# Minibinder design against a Corticibacter populi conjugative element protein

An arginine just past the end of a helix marks this site on the TIGR03757 family integrating conjugative element protein of Corticibacter populi. Its loop lies between a helical face, rich in nonpolar side chains, and a strand edge open to backbone pairing. The binder is a 90-residue minibinder with three helices and a long loop.

Target sequence: MRKVLTMLLLALAAGAGTGAHAQIIASSQARYQGITHVEVFANSAMPIRAGQAAQRTQLQIFRVDDVQLIEEEINVGVPASEAAAMAHLQRQEAAIRRKYQARIQQASTGMSRAIAYRLSRIPAVVINQKFVLYGITDIDAAADLFQQRQANLQGDGQ

Starting binder sequence: MRRRRRDFDDPKRRIFFRLLFGIPADNLEDDYQEAKKNKPKDLFQEEDENEEKMEKLAKKLEKLLKEKDEDNRIRLLFEIFNGFYDLLKN

All structures and binding effects described here are computed, not measured. Each design is built from the parent sequence, meaning the best so far, and compared with it. Swaps are always in the binder.

## 1. Arg14→Tyr, Leu61→Gln, Leu88→Ser

Consider Arg14→Tyr, Leu61→Gln and Leu88→Ser, which together tend to leave predicted binding alone. Position 14 in helix 1 has no lasting target contact either way. In helix 2, Gln61 trades packing against target Ser112 and Ile115 for a hydrogen bond to Ser112. In helix 3, position 88 shifts from target Ser120 and Arg121 to Ile122. Gains and losses may offset each other, and none of the swaps is kept.

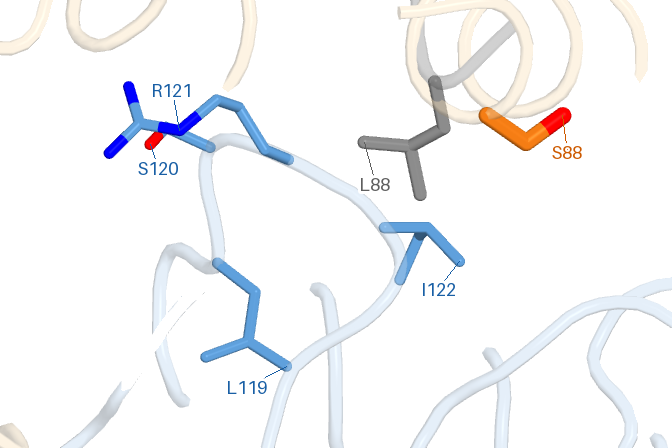
Leu88→Ser near target Ser120, Arg121 and Ile122, with the old side chain gray, the new one orange and target residues blue. Dashes in these pictures mark polar contacts in a single prediction; a bond that most other predictions lack is treated as absent in the text.

## 2. Leu43→Phe

Note on Leu43→Phe: predicted binding stays put. This loop leucine nestles among target Phe131, Leu133, Phe146 and Arg149. The ring also reaches target Leu145 and preserves backbone pairing with Val132, but a backbone hydrogen bond to Arg149 disappears. Extra bulk seems to offer little, and leucine stays.

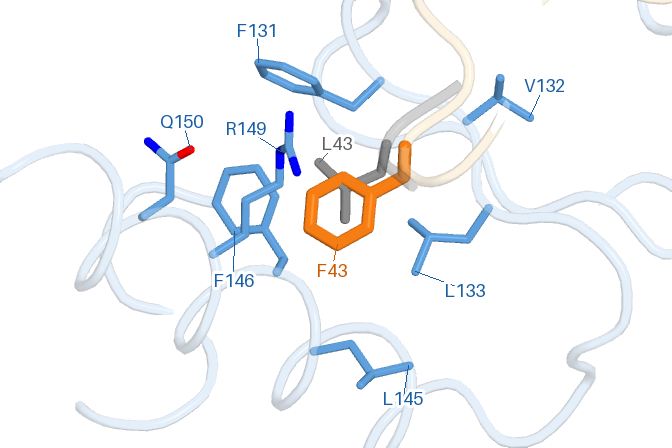
Leu43→Phe among target Phe131, Leu133, Leu145, Phe146 and Arg149.

## 3. Tyr85→Glu

The way I see it, Tyr85→Glu is a non-event for modelled binding. The helix 3 tyrosine lies against target Asp65 and Gln68 and hydrogen-bonds to the backbone of Val64. Glutamate only grazes Gln68, suggesting that those contacts contribute little. The parent sequence stands.

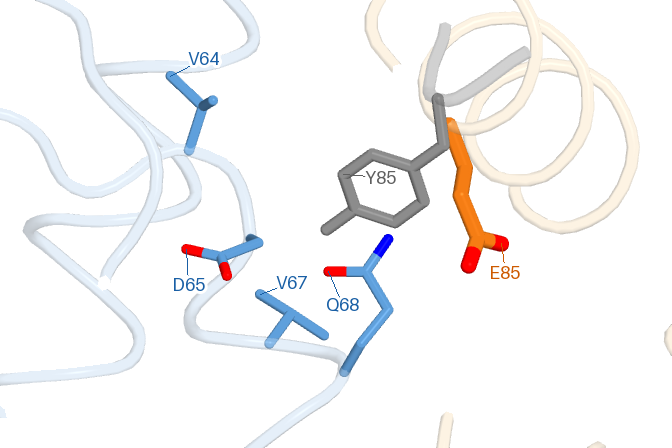
Tyr85→Glu beside target Val64, Asp65 and Gln68.

## 4. Phe16→Trp

As a result of Phe16→Trp, predicted affinity is neither gained nor lost. In helix 1, phenylalanine covers target Ile70 and Glu71, and the larger indole extends to Val67, Ile74 and Ile104. The wider contact does not explain the flat result. Phenylalanine is retained.

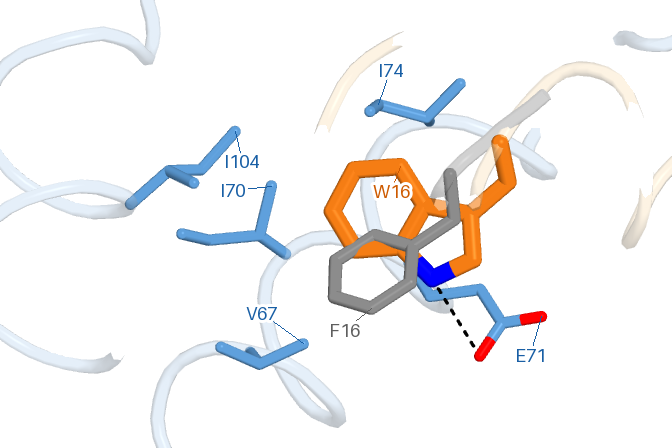
Phe16→Trp against target Val67, Ile70, Glu71, Ile74 and Ile104.

## 5. Ala35→Gly

Binding-wise, the Ala35→Gly variant is predicted to be unchanged. The helix 1 alanine rests on target Arg113 and Tyr117, whereas glycine merely brushes Ala116 and Tyr117. Binder Asp31 picks up a hydrogen bond to target Thr109, which may compensate. Alanine stays.

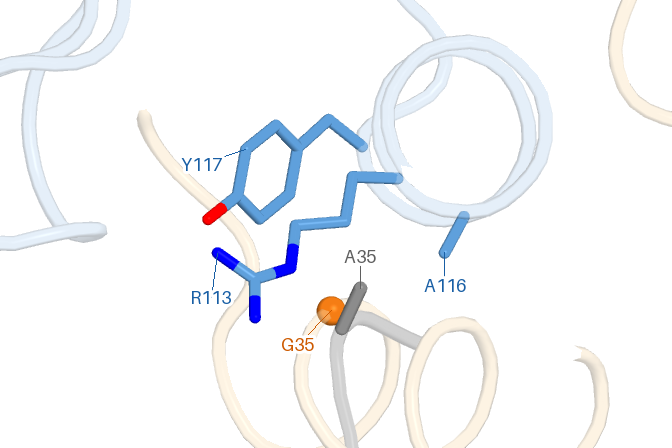
Ala35→Gly next to target Arg113, Ala116 and Tyr117.

## 6. Met54→Ile

For variant Met54→Ile, computed affinity relative to the parent sequence is higher. Both side chains sit in helix 2 against target Ile115 and Arg118. Elsewhere, binder Phe81 gains target Gln68, while binder Asn50 lets go of target Ser120. The contacts offer no clear cause, though the stiffer, branched isoleucine may fit more snugly. Ile54 is carried forward.

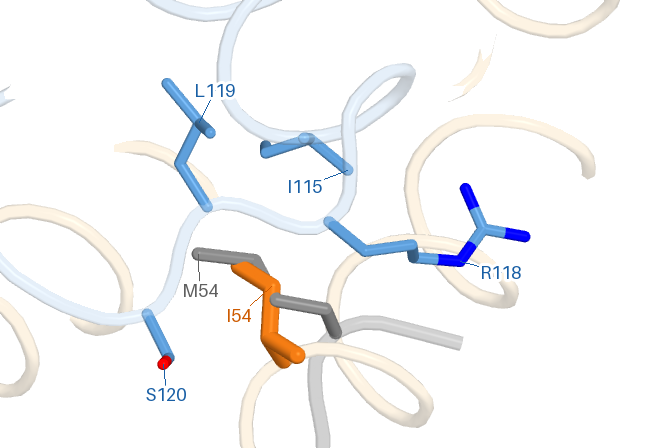
Met54→Ile against target Ile115 and Arg118.

## 7. Leu43→Gly

Consider Leu43→Gly, which tends to leave computed binding where it is. Glycine gives up the loop leucine's nonpolar packing and backbone hydrogen bonds, only skimming target Phe131, Val132 and Arg149. Neighbouring binder Phe44 moves onto target Leu133, perhaps covering part of the loss. The swap is not kept.

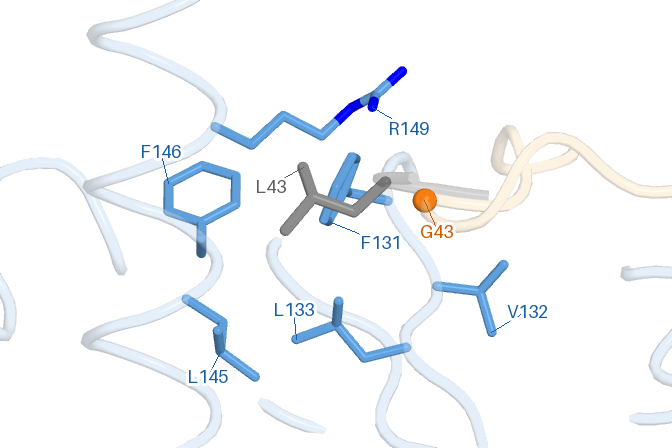
Leu43→Gly among target Phe131, Val132, Leu133 and Arg149.

## 8. Asp48→Asn

Note on Asp48→Asn: modelled binding holds level. The loop aspartate hydrogen-bonds to target Ser120, and the similarly shaped amide keeps that bond while adding some packing there. The negative charge therefore appears dispensable. Aspartate remains in the parent sequence.

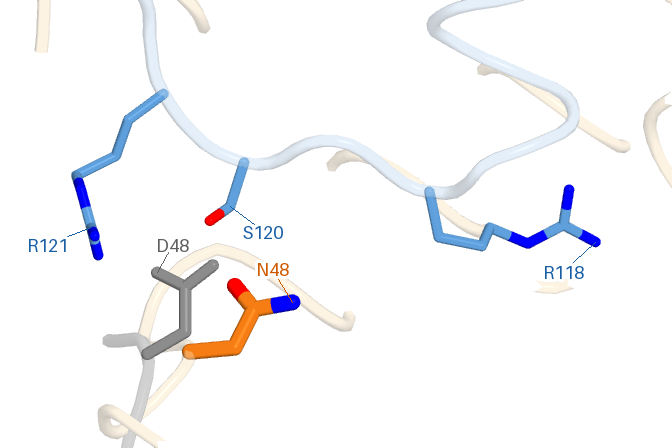
Asp48→Asn near target Arg118, Ser120 and Arg121.

## 9. Tyr32→Arg, Glu46→Asp, Glu55→Ser

As I read it, combining Tyr32→Arg, Glu46→Asp and Glu55→Ser is a large loss for predicted binding. Position 32 in helix 1 loses its packing against target Ile115 and Ala116. The shorter Asp46 in the loop no longer forms a salt bridge with target Arg121, nor does Ser55 in helix 2 with target Arg118. Breaking ion pairs while adding positive charge probably suits this basic patch poorly, but no single swap can be blamed. All are discarded.

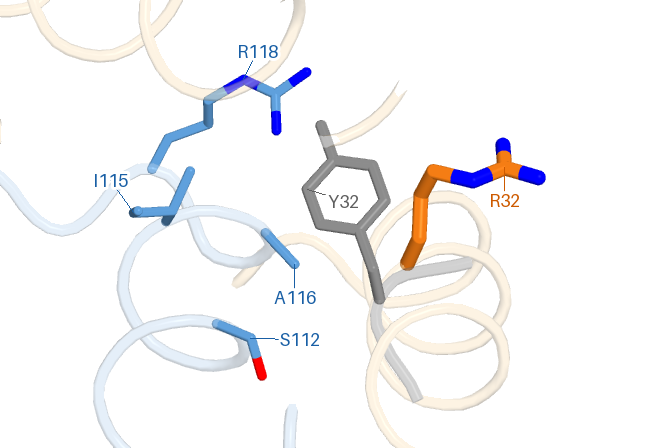
Tyr32→Arg beside target Ile115, Ala116 and Arg118.

## 10. Leu43→Phe

With Leu43→Phe, now alongside Ile54, expected affinity neither rises nor falls. The ring again adds target Leu145, and this time the backbone hydrogen bonds to both Val132 and Arg149 survive. That strengthens the inference that more bulk here buys nothing. Leucine stays.

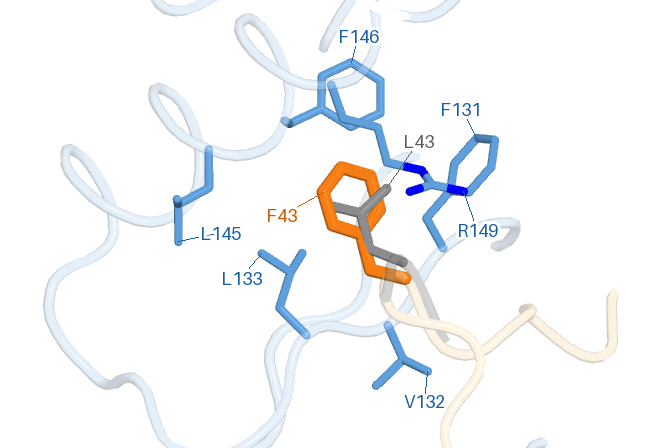
Leu43→Phe near target Val132, Leu145, Phe146 and Arg149.

## 11. Glu62→Tyr

Binding-wise, the Glu62→Tyr variant is predicted to be severely impaired. The helix 2 glutamate only brushes target Arg118, and tyrosine finds no stable partner. Binder Asp31 also loses target Arg113, and binder Asn38 its hydrogen bond to target Lys130. These small changes hardly explain the drop, though longer-range attraction to the target's arginines may matter. Glutamate is retained.

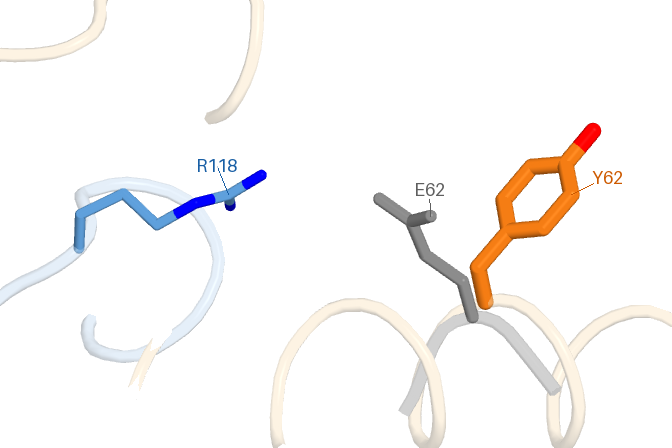
Glu62→Tyr near target Arg118.

## 12. Pro24→Ala, Phe44→Gln, Asn50→Lys

For the variant with Pro24→Ala, Phe44→Gln and Asn50→Lys, predicted affinity is higher than the parent sequence's. In the loop, where Phe44 has no settled contact, Gln44 lies against target Leu133 and hydrogen-bonds to the backbone of Tyr134. Position 50 grazes target Ser120 either way. Ala24 comes lightly against target Ser108, and removing proline may regularize helix 1, where binder Ile23 now meets target Ile104 and Gln105. The credit cannot be divided, and all three swaps are carried forward.

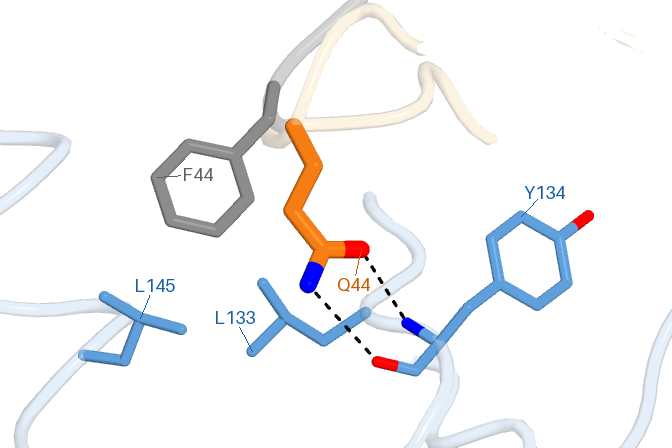
Phe44→Gln beside target Leu133, Tyr134 and Leu145.

## 13. Gln45→Gly

Consider Gln45→Gly, which tends to leave modelled binding alone. Neither residue engages the target steadily, so this loop side chain probably matters little to the interface. The parent sequence stands.

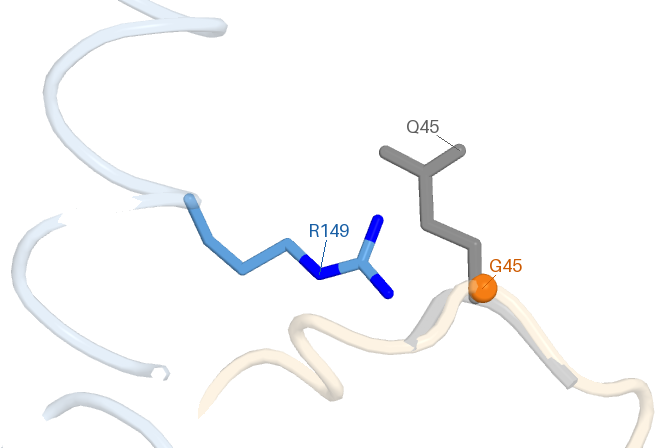
Gln45→Gly with target Arg149.

## 14. Leu28→Phe, Leu43→Ile, Leu61→Asp

Note on Leu28→Phe, Leu43→Ile and Leu61→Asp: predicted binding goes down. Phe28 in helix 1 firms up faint contacts with target Ser108, Met111 and Ser112, while Ile43 in the loop loses target Phe131. Asp61 in helix 2 leaves target Ser112 and scarcely reaches Ile115. A charge beside that nonpolar residue is a plausible cost, especially as position 43 tolerates other swaps, but the effect is not isolated. None is kept.

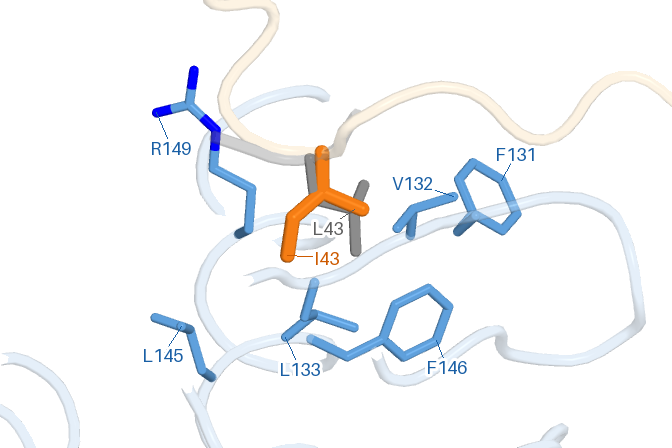
Leu43→Ile among target Phe131, Leu133, Phe146 and Arg149.

## 15. Ile15→Phe

The way I see it, Ile15→Phe makes no real difference to expected binding. Both helix 1 residues cover target Met86 and Leu89, and the ring also reaches Glu93. Isoleucine seems sufficient for this nonpolar patch, and it stays.

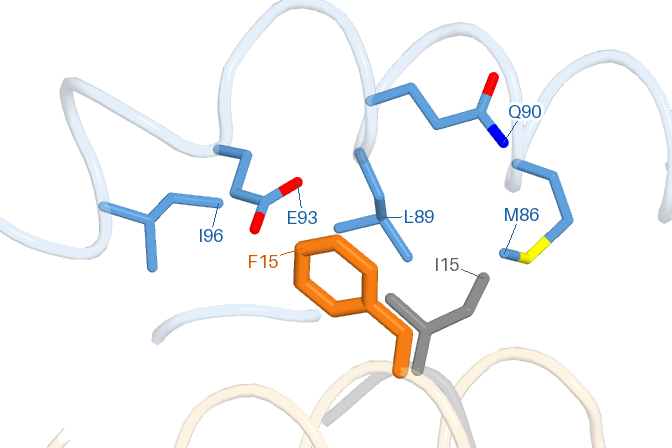
Ile15→Phe against target Met86, Leu89 and Glu93.

## 16. Asp48→Ala

As a result of Asp48→Ala, a great deal of predicted affinity is lost. A methyl group cannot keep the loop's hydrogen bond to target Ser120, and only glancing contact with Ser120 and Arg121 remains. Since asparagine is tolerated in an earlier parent sequence, the hydrogen bond probably matters more than the charge. Aspartate is retained.

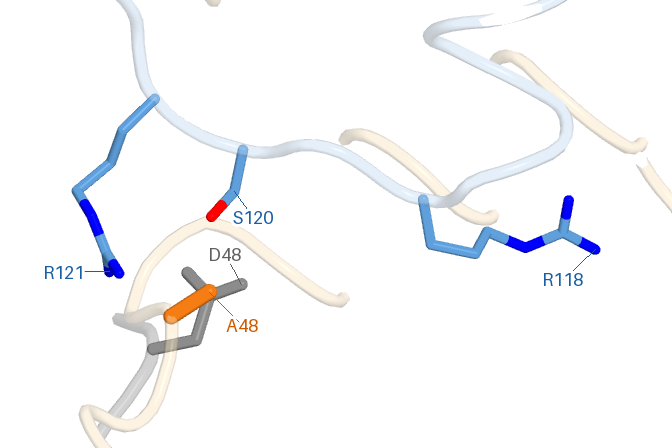
Asp48→Ala near target Ser120 and Arg121.

## 17. Leu61→Tyr

Binding-wise, the Leu61→Tyr variant is predicted to be improved. Leucine in helix 2 leans on target Ser112 and Ile115, whereas tyrosine both presses against Ser112 and hydrogen-bonds to it. New hydrogen bonds also join binder Asn27 to target Gln105 and binder Tyr32 to target Arg118. Gln61 bonds to the same serine in design 1 with no net gain, albeit amid other swaps, so the ring or these wider adjustments may count. Tyr61 is carried forward.

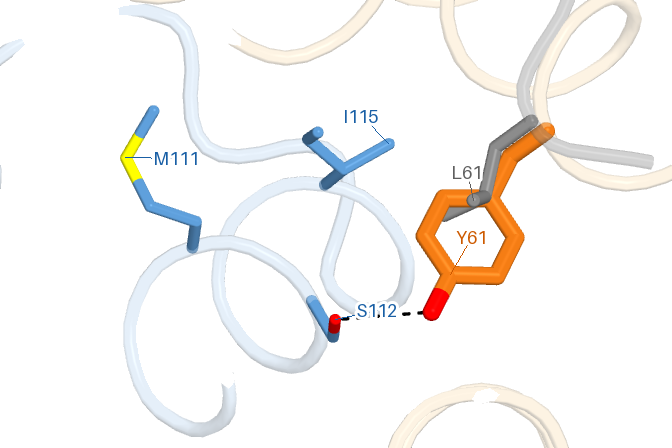
Leu61→Tyr beside target Met111, Ser112 and Ile115.

## 18. Pro40→Lys

For variant Pro40→Lys, computed affinity is lower than the parent sequence's. The loop proline tucks among target Tyr117, Val126, Lys130, Phe131 and Val132. Lysine hydrogen-bonds to the backbone of target Tyr117 and Arg118 but packs only against Val132, and binder Asp42 loses its salt bridge to target Arg121. The compact, rigid ring probably both fills this hollow and shapes the loop. Proline stays.

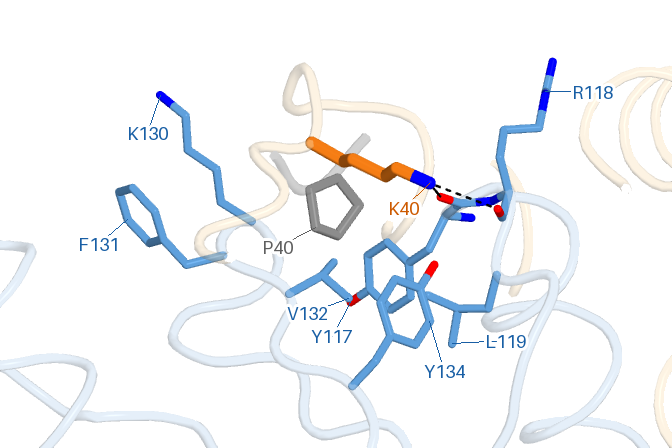
Pro40→Lys among target Tyr117, Arg118, Phe131 and Val132.

## The resulting binder

Design 17 is the overall best, carrying Pro24→Ala, Phe44→Gln, Asn50→Lys, Met54→Ile and Leu61→Tyr. It is predicted to bind far better than the starting sequence, and its interface is modelled with confidence.

Final binder sequence: MRRRRRDFDDPKRRIFFRLLFGIAADNLEDDYQEAKKNKPKDLQQEEDEKEEKIEKLAKKYEKLLKEKDEDNRIRLLFEIFNGFYDLLKN

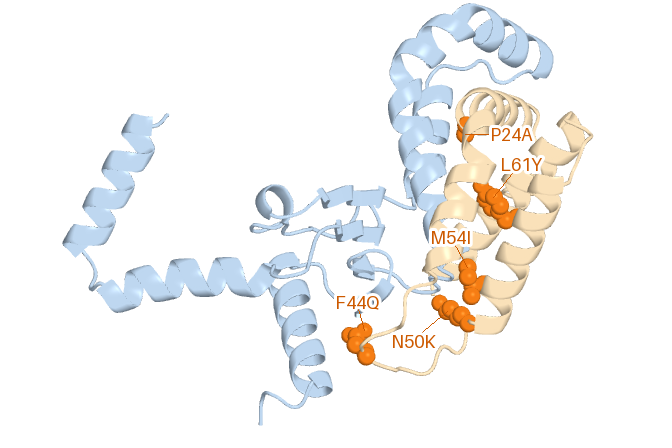
The whole final complex, with the target pale blue, the binder pale orange and side chains that differ from the start as orange spheres.

## What this target wants

Around target Arg118, Ser120 and Arg121, the predictions favor acidic and hydrogen-bonding partners. On the binder, that means aspartate or asparagine at 48, glutamate at 62 and, on evidence from a combined swap, Glu46 and Glu55 together with Tyr32. They also favor branched, nonpolar Ile54 beside target Arg118, and Tyr61 against target Ser112.

Along the target's strand edge, the preferred binder loop has proline at 40, backbone pairing through Lys41, and Gln44, whose predicted benefit is seen only together with Ala24 and Lys50. Nonpolar binder residues Ile15, Phe16, Leu20, Ile23, Phe81 and Phe84 cover the helical face. Extra bulk at 15, 16 or 43 brings no computed gain.

The predictions argue against alanine at 48, tyrosine at 62 and lysine at 40. Less directly, they discourage aspartate at 61, and breaking the salt bridges while adding positive charge beside the target's arginines.